# Side-chain chemistry of a minibinder against an archaeal zinc-binding protein

A protein surface that mixes nonpolar and charged groups poses two problems at once. A binder must fit the nonpolar parts closely enough to exclude water, and it must offer new partners to any polar groups it covers. Here a 65-residue minibinder faces such a surface on a zinc-binding protein from a Candidatus Bathyarchaeota archaeon. All structures are computed models of the complex, and all binding outcomes are predictions rather than measurements.

Target sequence: MNNAMSKDGKLFVIPCSGIGKALGTVGRTAMYEVVEKLRPNETTTVCLPLLTIGDETVLKLVRNNPCISIDGCPFQCANKNIEASKGRLAASFMVTDVLRENRDLKPEGVAELGPKGLKLSSILAQKITEKVDEINSR

Starting binder sequence: QSFEDFLEKVAEAAKEMVKLYFNNISDSDLSITYKPSETGNRIEILIRHGSHEFIFNIRKDEIDQ

Here is the predicted structure of the unmutated complex.
């Protein structure tokens, strides 16, 4: 299997692991919408824990391709892990910034977001997609 | 690399990441659950310690491409 080669040349959307918080779930859901539906040919992802432990394949991918971090809390685990790995961080999103702009969409559940959390996640996915298009235009 | 081998690798990495978040815990302090998505495109690894949950997702197509 040569999975690293199939992902090379794509933009990596990397969400935080979600520390049992609804905003982490919003971020992961937005990543899935981008990489599976909105821009499946231009974007992909990696498992953040593999980056944290220094997996060589994942390190090469994040160093050779532009990355977008999505973080649900001020620890910025995705952002920090990409930077610590000397990855190519092209943009960073904080879910709290999107919630601040859309205060009526506070998620009502952690594992299951409900309609408000899903709408917040869709708004975030659109913002990420706009950034993907901006990066890919040069 | 088989999907099972990759899943095991990610699960072990995820446990190490969780242990960095807490002081003085070991693998025996963690509860691990695997849940395939409704569509079957993803597997979720859920790691629990006390009231804290960590959710890690693996897309099945990561191995087959």
């Amino acid at each position: 299997m040569n999975n690293a080669m199939s992902k090379d040349g794509k933009l990596f959307v990397i969400p935080c692991s979600g520390i049992g918080k609804a905003l982490g779930t919003v971020g992961r859901t937005a990543m899935y919408e981008v990489v599976e539906k909105l821009r499946p040919n231009e974007t992909t992802t990696v498992c953040l824990p593999l980056l944290t432990i220094g997996d060589e394949t994942v390190l090469k991918l994040v160093r050779n391709n532009p990355c977008i971090s999505i973080d649900g809390c001020p620890f910025q685990c995705a952002n920090k892990n990409i930077e610590a790995s000397k990855g190519r961080l092209a943009a960073s999103f904080m879910v709290t910034d999107v919630l601040r702009e859309n205060r009526d969409l506070k998620p009502e559940g952690v594992a299951e977001l409900g309609p408000k959390g899903l709408k917040l996640s869709s708004i975030l996915a659109q913002k990420i997609t706009e950034k993907v298009d901006e990066i890919n235009s040069r | 690399q088989s999907f099972e081998d990759f899943l095991e690798k990610v699960a072990e990495a995820a446990k190490e990441m969780v242990k960095l978040y807490f002081n003085n815990i070991s693998d025996s302090d963690l509860s691990i659950t695997y849940k395939p998505s409704e569509t079957g495109n993803r597997i979720e690894i859920l790691i629990r310690h006390g009231s804290h949950e960590f959710i890690f997702n693996i897309r099945k197509d990561e191995i087959d491409q």

Each trial applies one or more swaps to the running best and is compared with it. Swaps always refer to the binder. The starting design serves as the first running best, although the modelling cannot place it on the target with confidence.

## The third strand and the first helix

Trial 1 makes N57G in the binder's third strand, and predicted binding goes up sharply. With Asn57 there is no reliable pose to inspect. With Gly57 the binder settles into place, and this position lies lightly against the target's Arg28, Tyr32 and Cys47. Glycine has only a hydrogen for a side chain, so the likely explanation is that the strand needs to approach the target more closely than asparagine allows. N57G is carried forward.

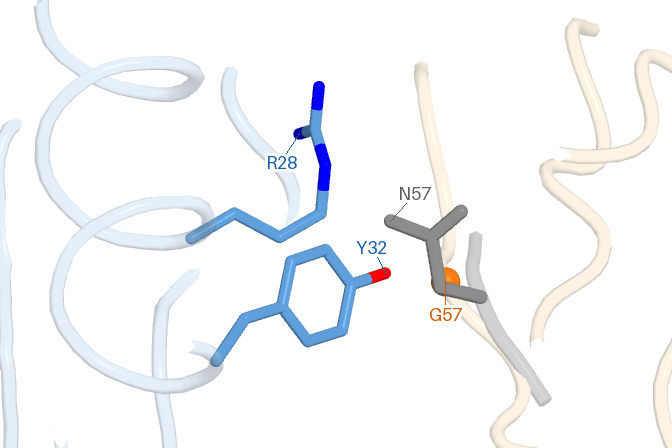
N57G near the target's Arg28 and Tyr32, with the old side chain in gray, the new one in orange and target residues in blue. Here and below, any dashes link polar atoms that lie close in one sampled model; some don't hold up in repeat predictions, and the text doesn't count them.

Trial 2 combines A13W and A14W in the first helix with R59M in the third strand, and the prediction is a large setback. In the running best, Ala13 rests on the target's Pro49, Leu50 and Ile53, and Ala14 on Pro49. The binder's Arg59 lies against target Tyr32 and Val35 and forms a salt bridge with Glu36. The variant has no dependable pose. Two tryptophans may be too bulky for a helix face that sits so close, and methionine cannot form the salt bridge, but these effects cannot be separated. The swaps are discarded.

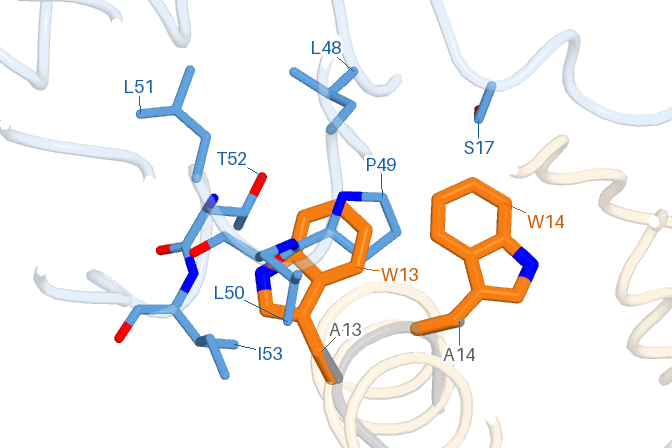
A13W and A14W, with the variant laid onto the earlier design's pose, beside target residues including Pro49, Leu50 and Ile53.

In trial 3, grafting A14G onto the running best leaves its predicted grip on the target about the same. Without the alanine methyl group, position 14 only brushes the target's Pro49. Elsewhere, the binder's Arg59 trades packing on target Tyr32 for packing on Glu36, Phe6 leaves target Cys47, and Glu44 loses its salt bridge to target Arg28. The methyl group appears dispensable, but removing it brings no clear benefit, so Ala14 stays.

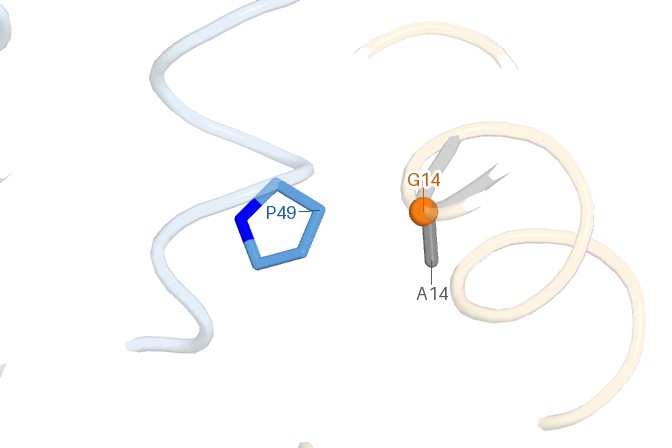
A14G next to the target's Pro49.

## The second strand and the second helix

Trial 4 puts R42H into the binder's second strand, and predicted affinity falls steeply. Arg42 lies against the target's Tyr32 and forms a salt bridge with Glu36. Histidine, which is shorter and mostly uncharged at neutral pH, keeps the tyrosine contact but does not engage the glutamate. The binder's Phe6 also loses its packing on target Cys47. Leaving Glu36 without a partner at position 42 is a plausible cause of the loss in this design, and the swap is not kept.

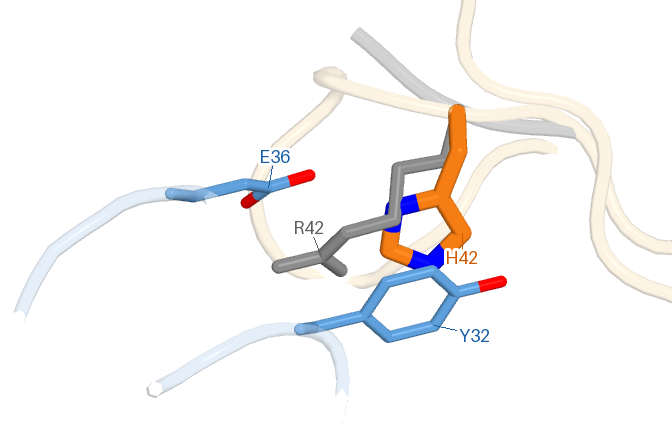
R42H with the target's Tyr32 and Glu36.

With E62M in the second helix in trial 5, predicted binding goes up. Glu62 forms a salt bridge with the target's Lys7, whereas Met62 lies along target Thr45, Val46 and Cys47. The binder's terminal Gln65 gains a hydrogen bond to the backbone of target Thr45 and packs against Leu61, while binder Glu44 gains a hydrogen bond to target Tyr32. A flexible nonpolar chain suits this loop, and covering it is probably worth more than a charge pair that competes with water. E62M joins the running best.

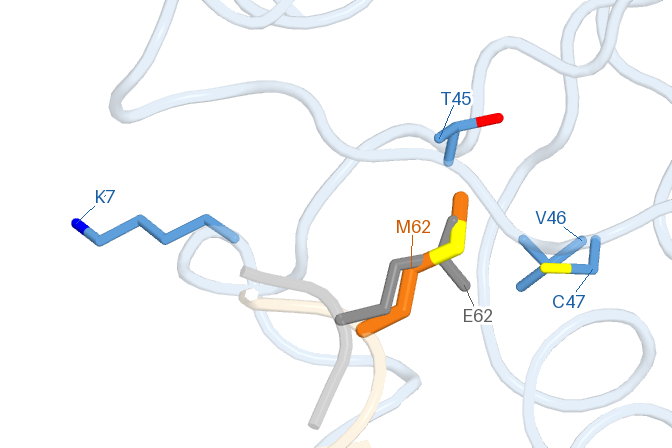
E62M with the target's Lys7, Thr45, Val46 and Cys47.

## The nonpolar patch and its charged border

Trial 6 tests F6L in the first helix, and the predicted result is a major setback. The ring of Phe6 spans the target's Cys47 and Leu50, while the smaller leucine only grazes Leu50. The hydrogen bond from binder Glu44 to target Tyr32 disappears, as does the packing of binder Gln65 on target Leu61. Both side chains are hydrophobic, so the difference probably lies in the reach and broad face of the ring. Phe6 is retained.

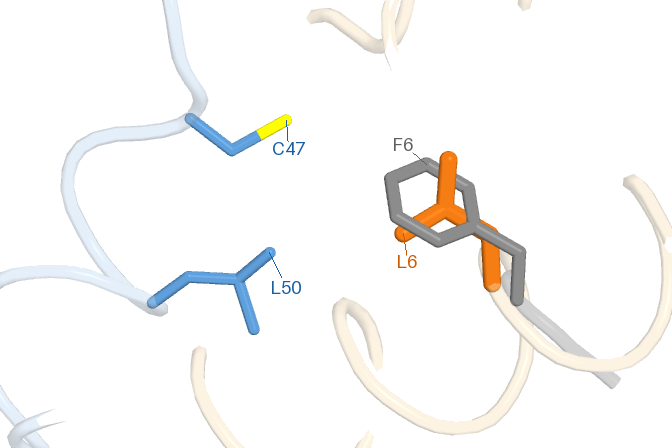
F6L beside the target's Cys47 and Leu50.

In trial 7, grafting N41E, E53V and R59T onto the running best loosens its predicted grip. The binder's loop residue Asn41 just reaches the target's Glu36, and glutamate there brings two negative charges together. In the third strand, Thr59 still touches target Tyr32 but lacks the arginine's packing on Val35 and its salt bridge to Glu36. Binder Glu53 makes a backbone-to-backbone hydrogen bond with target Gly20, which dwindles to a slight contact with valine.

A new hydrogen bond from binder Asp61 to target Thr44 does not make up the difference. The less favorable charge around Glu36 is a reasonable suspect, although no single swap can be blamed. None is kept.

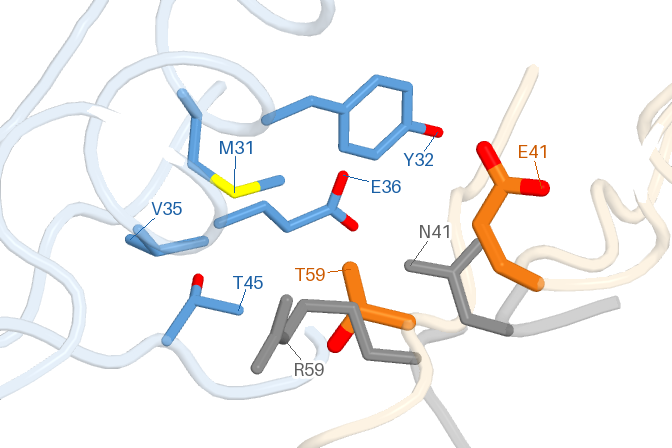
R59T and N41E near the target's Met31, Tyr32, Val35, Glu36 and Thr45.

When trial 8 puts E16Q into the first helix, predicted affinity holds. Glutamate and glutamine both sit at the margin of the target's Ile53, and the binder's Tyr21 picks up a contact with target Cys77. The swap removes a charge while preserving shape, which suggests that the charge matters little at this peripheral position. The running best keeps Glu16.

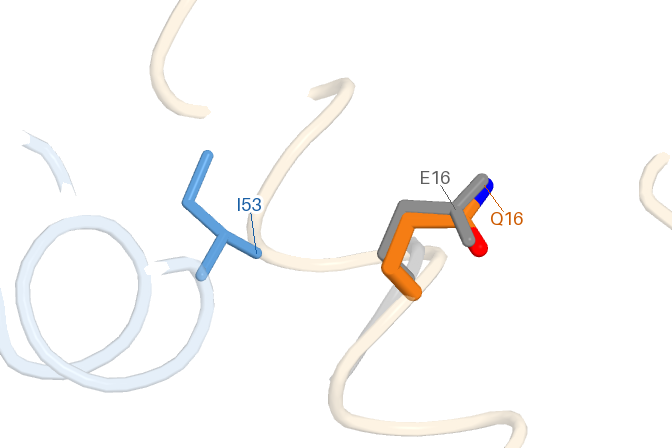
E16Q beside the target's Ile53.

Trial 9 makes M17G, E53D and M62F together, and predicted binding drops sharply. In the running best, Met17 of the first helix covers the target's Leu48, Pro49 and Thr52. Binder Glu53 bonds through its backbone to target Gly20, and Met62 lines the target loop from Thr45 to Cys47. The variant cannot be positioned reliably. Glycine removes a packing side chain and tends to destabilize helices, aspartate is poorly suited to strands, and phenylalanine is less adaptable than methionine. Any of these could contribute, and all three swaps are dropped.

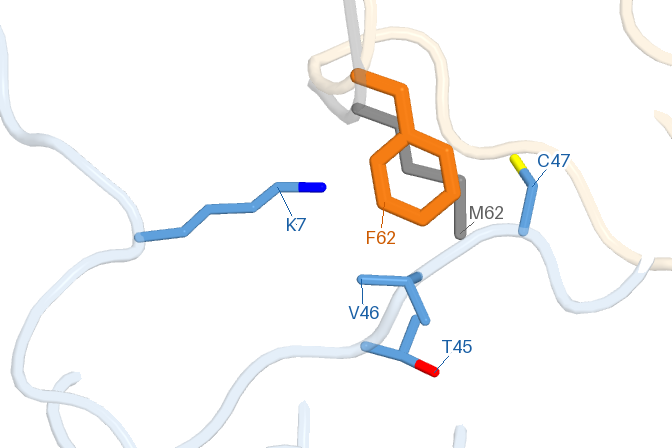
M62F with the target's Lys7, Thr45, Val46 and Cys47.

## The face opposite the target's Tyr32 and Glu36

Trial 10 applies R42H to the running best, which now carries Met62, and the prediction is an improvement. Arginine's salt bridge gives way to a hydrogen bond from His42 to the target's Glu36, and the ring packs on both Tyr32 and Glu36. Nearby binder residues join in: Ser37 packs on Tyr32, Thr39 hydrogen-bonds to Glu36, and Asn41 packs against it. The binder's Arg59 meanwhile loses its Val35 contact and its salt bridge to Glu36.

The same swap fares much worse in trial 4, where the only sequence difference is at position 62. Met62 may seat the binder so that the shorter histidine can reach the glutamate. R42H is carried forward.

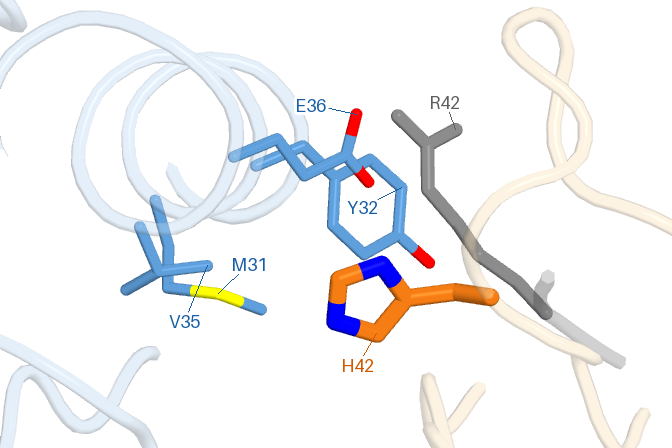
R42H among the target's Met31, Tyr32, Val35 and Glu36.

Grafting G57F onto the running best in trial 11 greatly loosens its predicted grip. Gly57 sits just within reach of the target's Arg28 and Tyr32, and with phenylalanine no trustworthy pose remains. An aromatic ring can in principle stack against either residue, but it needs room. Since both asparagine and phenylalanine leave the binder without a reliable placement, lack of space is the simplest inference. Gly57 stays.

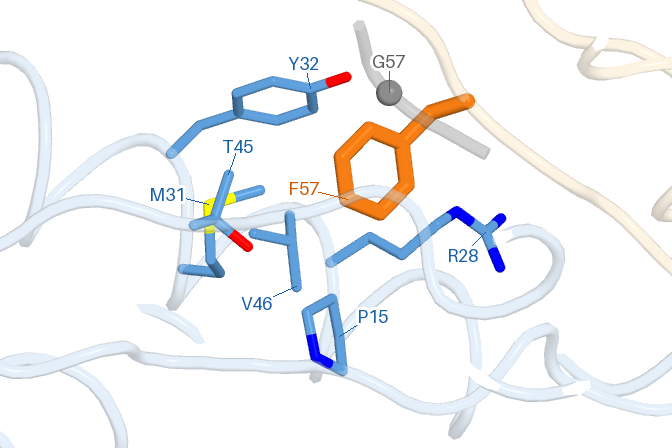
G57F surrounded by target residues including Arg28, Met31, Tyr32 and Val46.

Trial 12 puts D61E into the second helix, and predicted affinity falls steeply. Asp61 makes only a glancing contact with the target's Thr44, and the longer glutamate has no persistent partner. The binder's Ser37 leaves target Tyr32, Thr39 loses its hydrogen bond to target Glu36, and His42 stops packing on Glu36. Binder Arg59 regains its contacts with target Val35 and Glu36. The local change hardly explains so large a loss, though the distant changes suggest a shifted pose. Asp61 is retained.

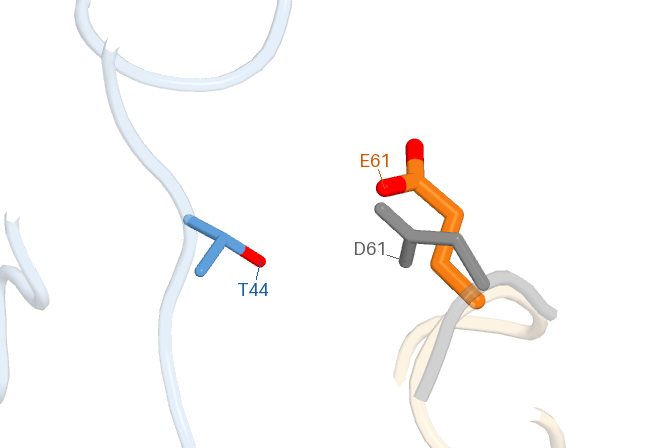
D61E near the target's Thr44.

With I43S in the second strand in trial 13, predicted binding goes down by a wide margin. Ile43 has no lasting contact with the target, and serine just touches Tyr32. The binder's Ser37 loses its packing on that tyrosine, and Thr39 and Asn41 lose hydrogen bonds to target Glu36, while Arg59 again recovers target Val35 and Glu36. Side chains alternate faces along a strand, so Ile43 probably points into the binder's core, where a small polar residue would weaken the support for its neighbors. The swap is discarded.

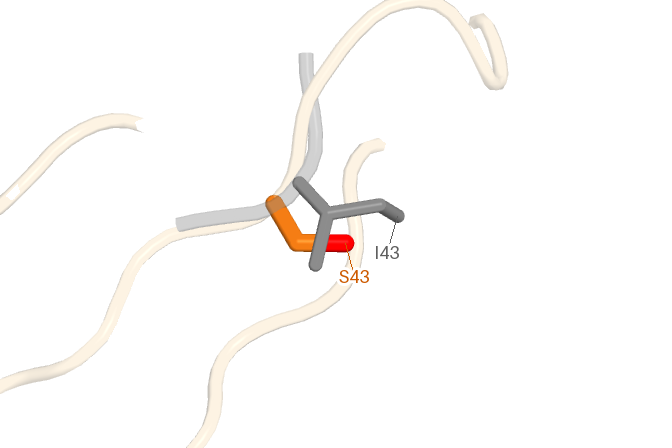
I43S, with no target residue close enough to be drawn.

## Helix and sheet around the target's Cys47 and Arg28

Trial 14 tests V10L in the first helix, and the prediction is a severe setback. Val10 fits against the target's Cys47 and Leu50, whereas the leucine variant has no well-defined pose. Leucine is just as nonpolar but extends farther from the backbone, so it may overfill the space between helix and target. It is not kept.

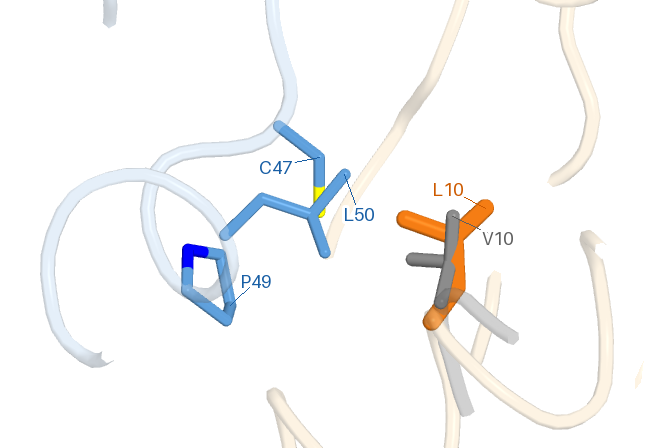
V10L beside the target's Cys47, Pro49 and Leu50.

In trial 15, grafting V10A, E44D and I45L onto the running best improves its predicted grip. Ala10 replaces valine's packing on the target's Cys47 and Leu50 with light contacts to Cys47 and Pro49. In the second strand, Asp44 preserves glutamate's salt bridge to target Arg28 and hydrogen bond to Tyr32, but packs on the arginine instead of the tyrosine. Neither isoleucine nor leucine at binder position 45 touches the target consistently.

Elsewhere, binder Lys35 gains a salt bridge to target Glu112, and Arg59 packs on target Tyr32 and Val35. The contacts of binder Phe6 with Cys47, Ser37 with Tyr32 and Thr39 with Glu36 are lost. Shorter side chains at 10 and 44 may let the surfaces settle together, but the gain belongs to the set as a whole. All three swaps are carried forward.

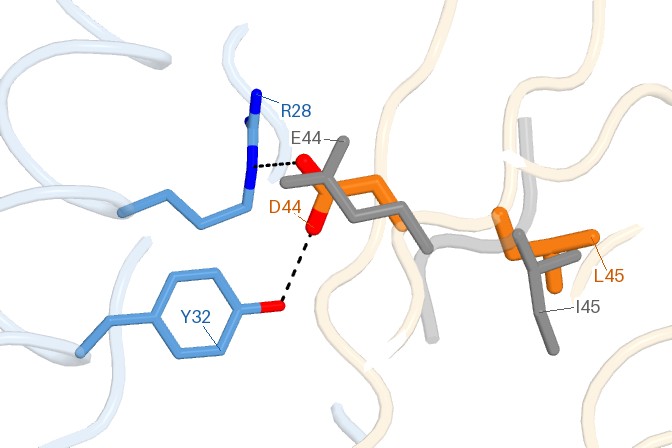
E44D and I45L, with the target's Arg28 and Tyr32.

When trial 16 puts R59K into the third strand, predicted affinity falls. Arg59 packs on the target's Tyr32, Val35 and Thr45 and forms a salt bridge with Glu36. Lysine keeps all of this except the tyrosine contact. Positive charge alone therefore seems insufficient, and arginine's broad, flat guanidinium group may fit this pose better. Arg59 is retained.

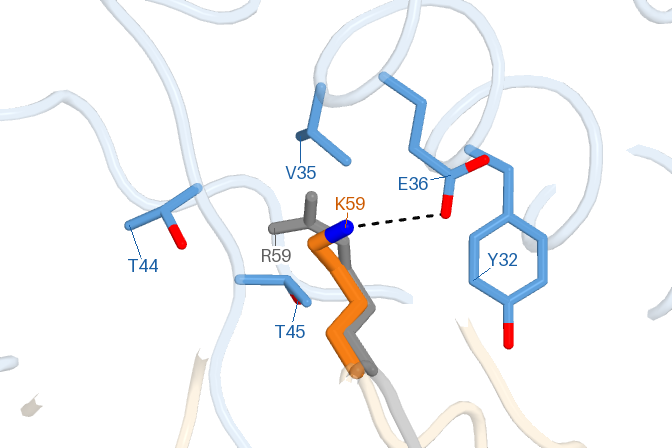
R59K among the target's Tyr32, Val35, Glu36, Thr44 and Thr45.

## The resulting interface

The best design overall comes from trial 15 and carries V10A, R42H, E44D, I45L, N57G and E62M. It has a confidently modelled interface and is predicted to bind far better than the start.

Final binder sequence: QSFEDFLEKAAEAAKEMVKLYFNNISDSDLSITYKPSETGNHIDLLIRHGSHEFIFGIRKDMIDQ

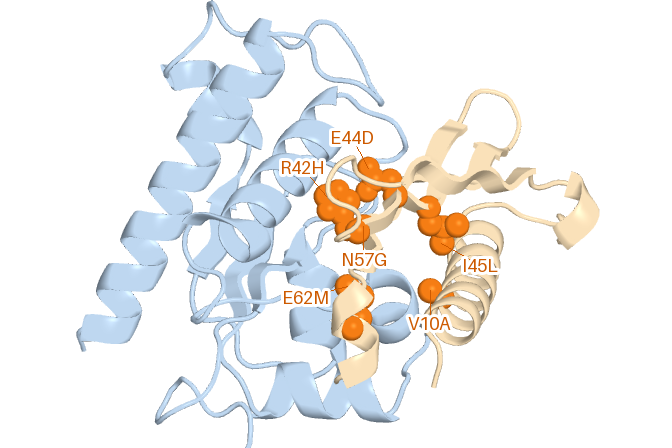
The whole final complex, with the target in pale blue, the binder in pale orange and side chains that differ from the start as orange spheres.

The predictions favor close nonpolar coverage of the target from Thr45 to Ile53. In the binder's first helix, this comes from an aromatic ring at 6, small residues at 10, 13 and 14, and methionine at 17. Phe56 and Ile58 add packing from the third strand, and a flexible methionine at 62 covers the target loop. Position 57 does best with glycine.

Around the target's Arg28, Tyr32 and Glu36, the models favor matched polar partners: an acidic residue at binder position 44, arginine at 59, and histidine at 42 when Met62 is present. At the edges, binder Lys9 and Lys35 pair with target Asp55 and Glu112, and the backbone of Glu53 bonds to target Gly20, although the value of these contacts is not tested in isolation.

The predictions argue against bulk at 57, leucine at 6 or 10, serine at 43, lysine at 59 and glutamate at 61. Tryptophans at 13 and 14, glycine at 17 and a negative charge facing the target's Glu36 also look unfavorable, though that evidence comes only from combined swaps.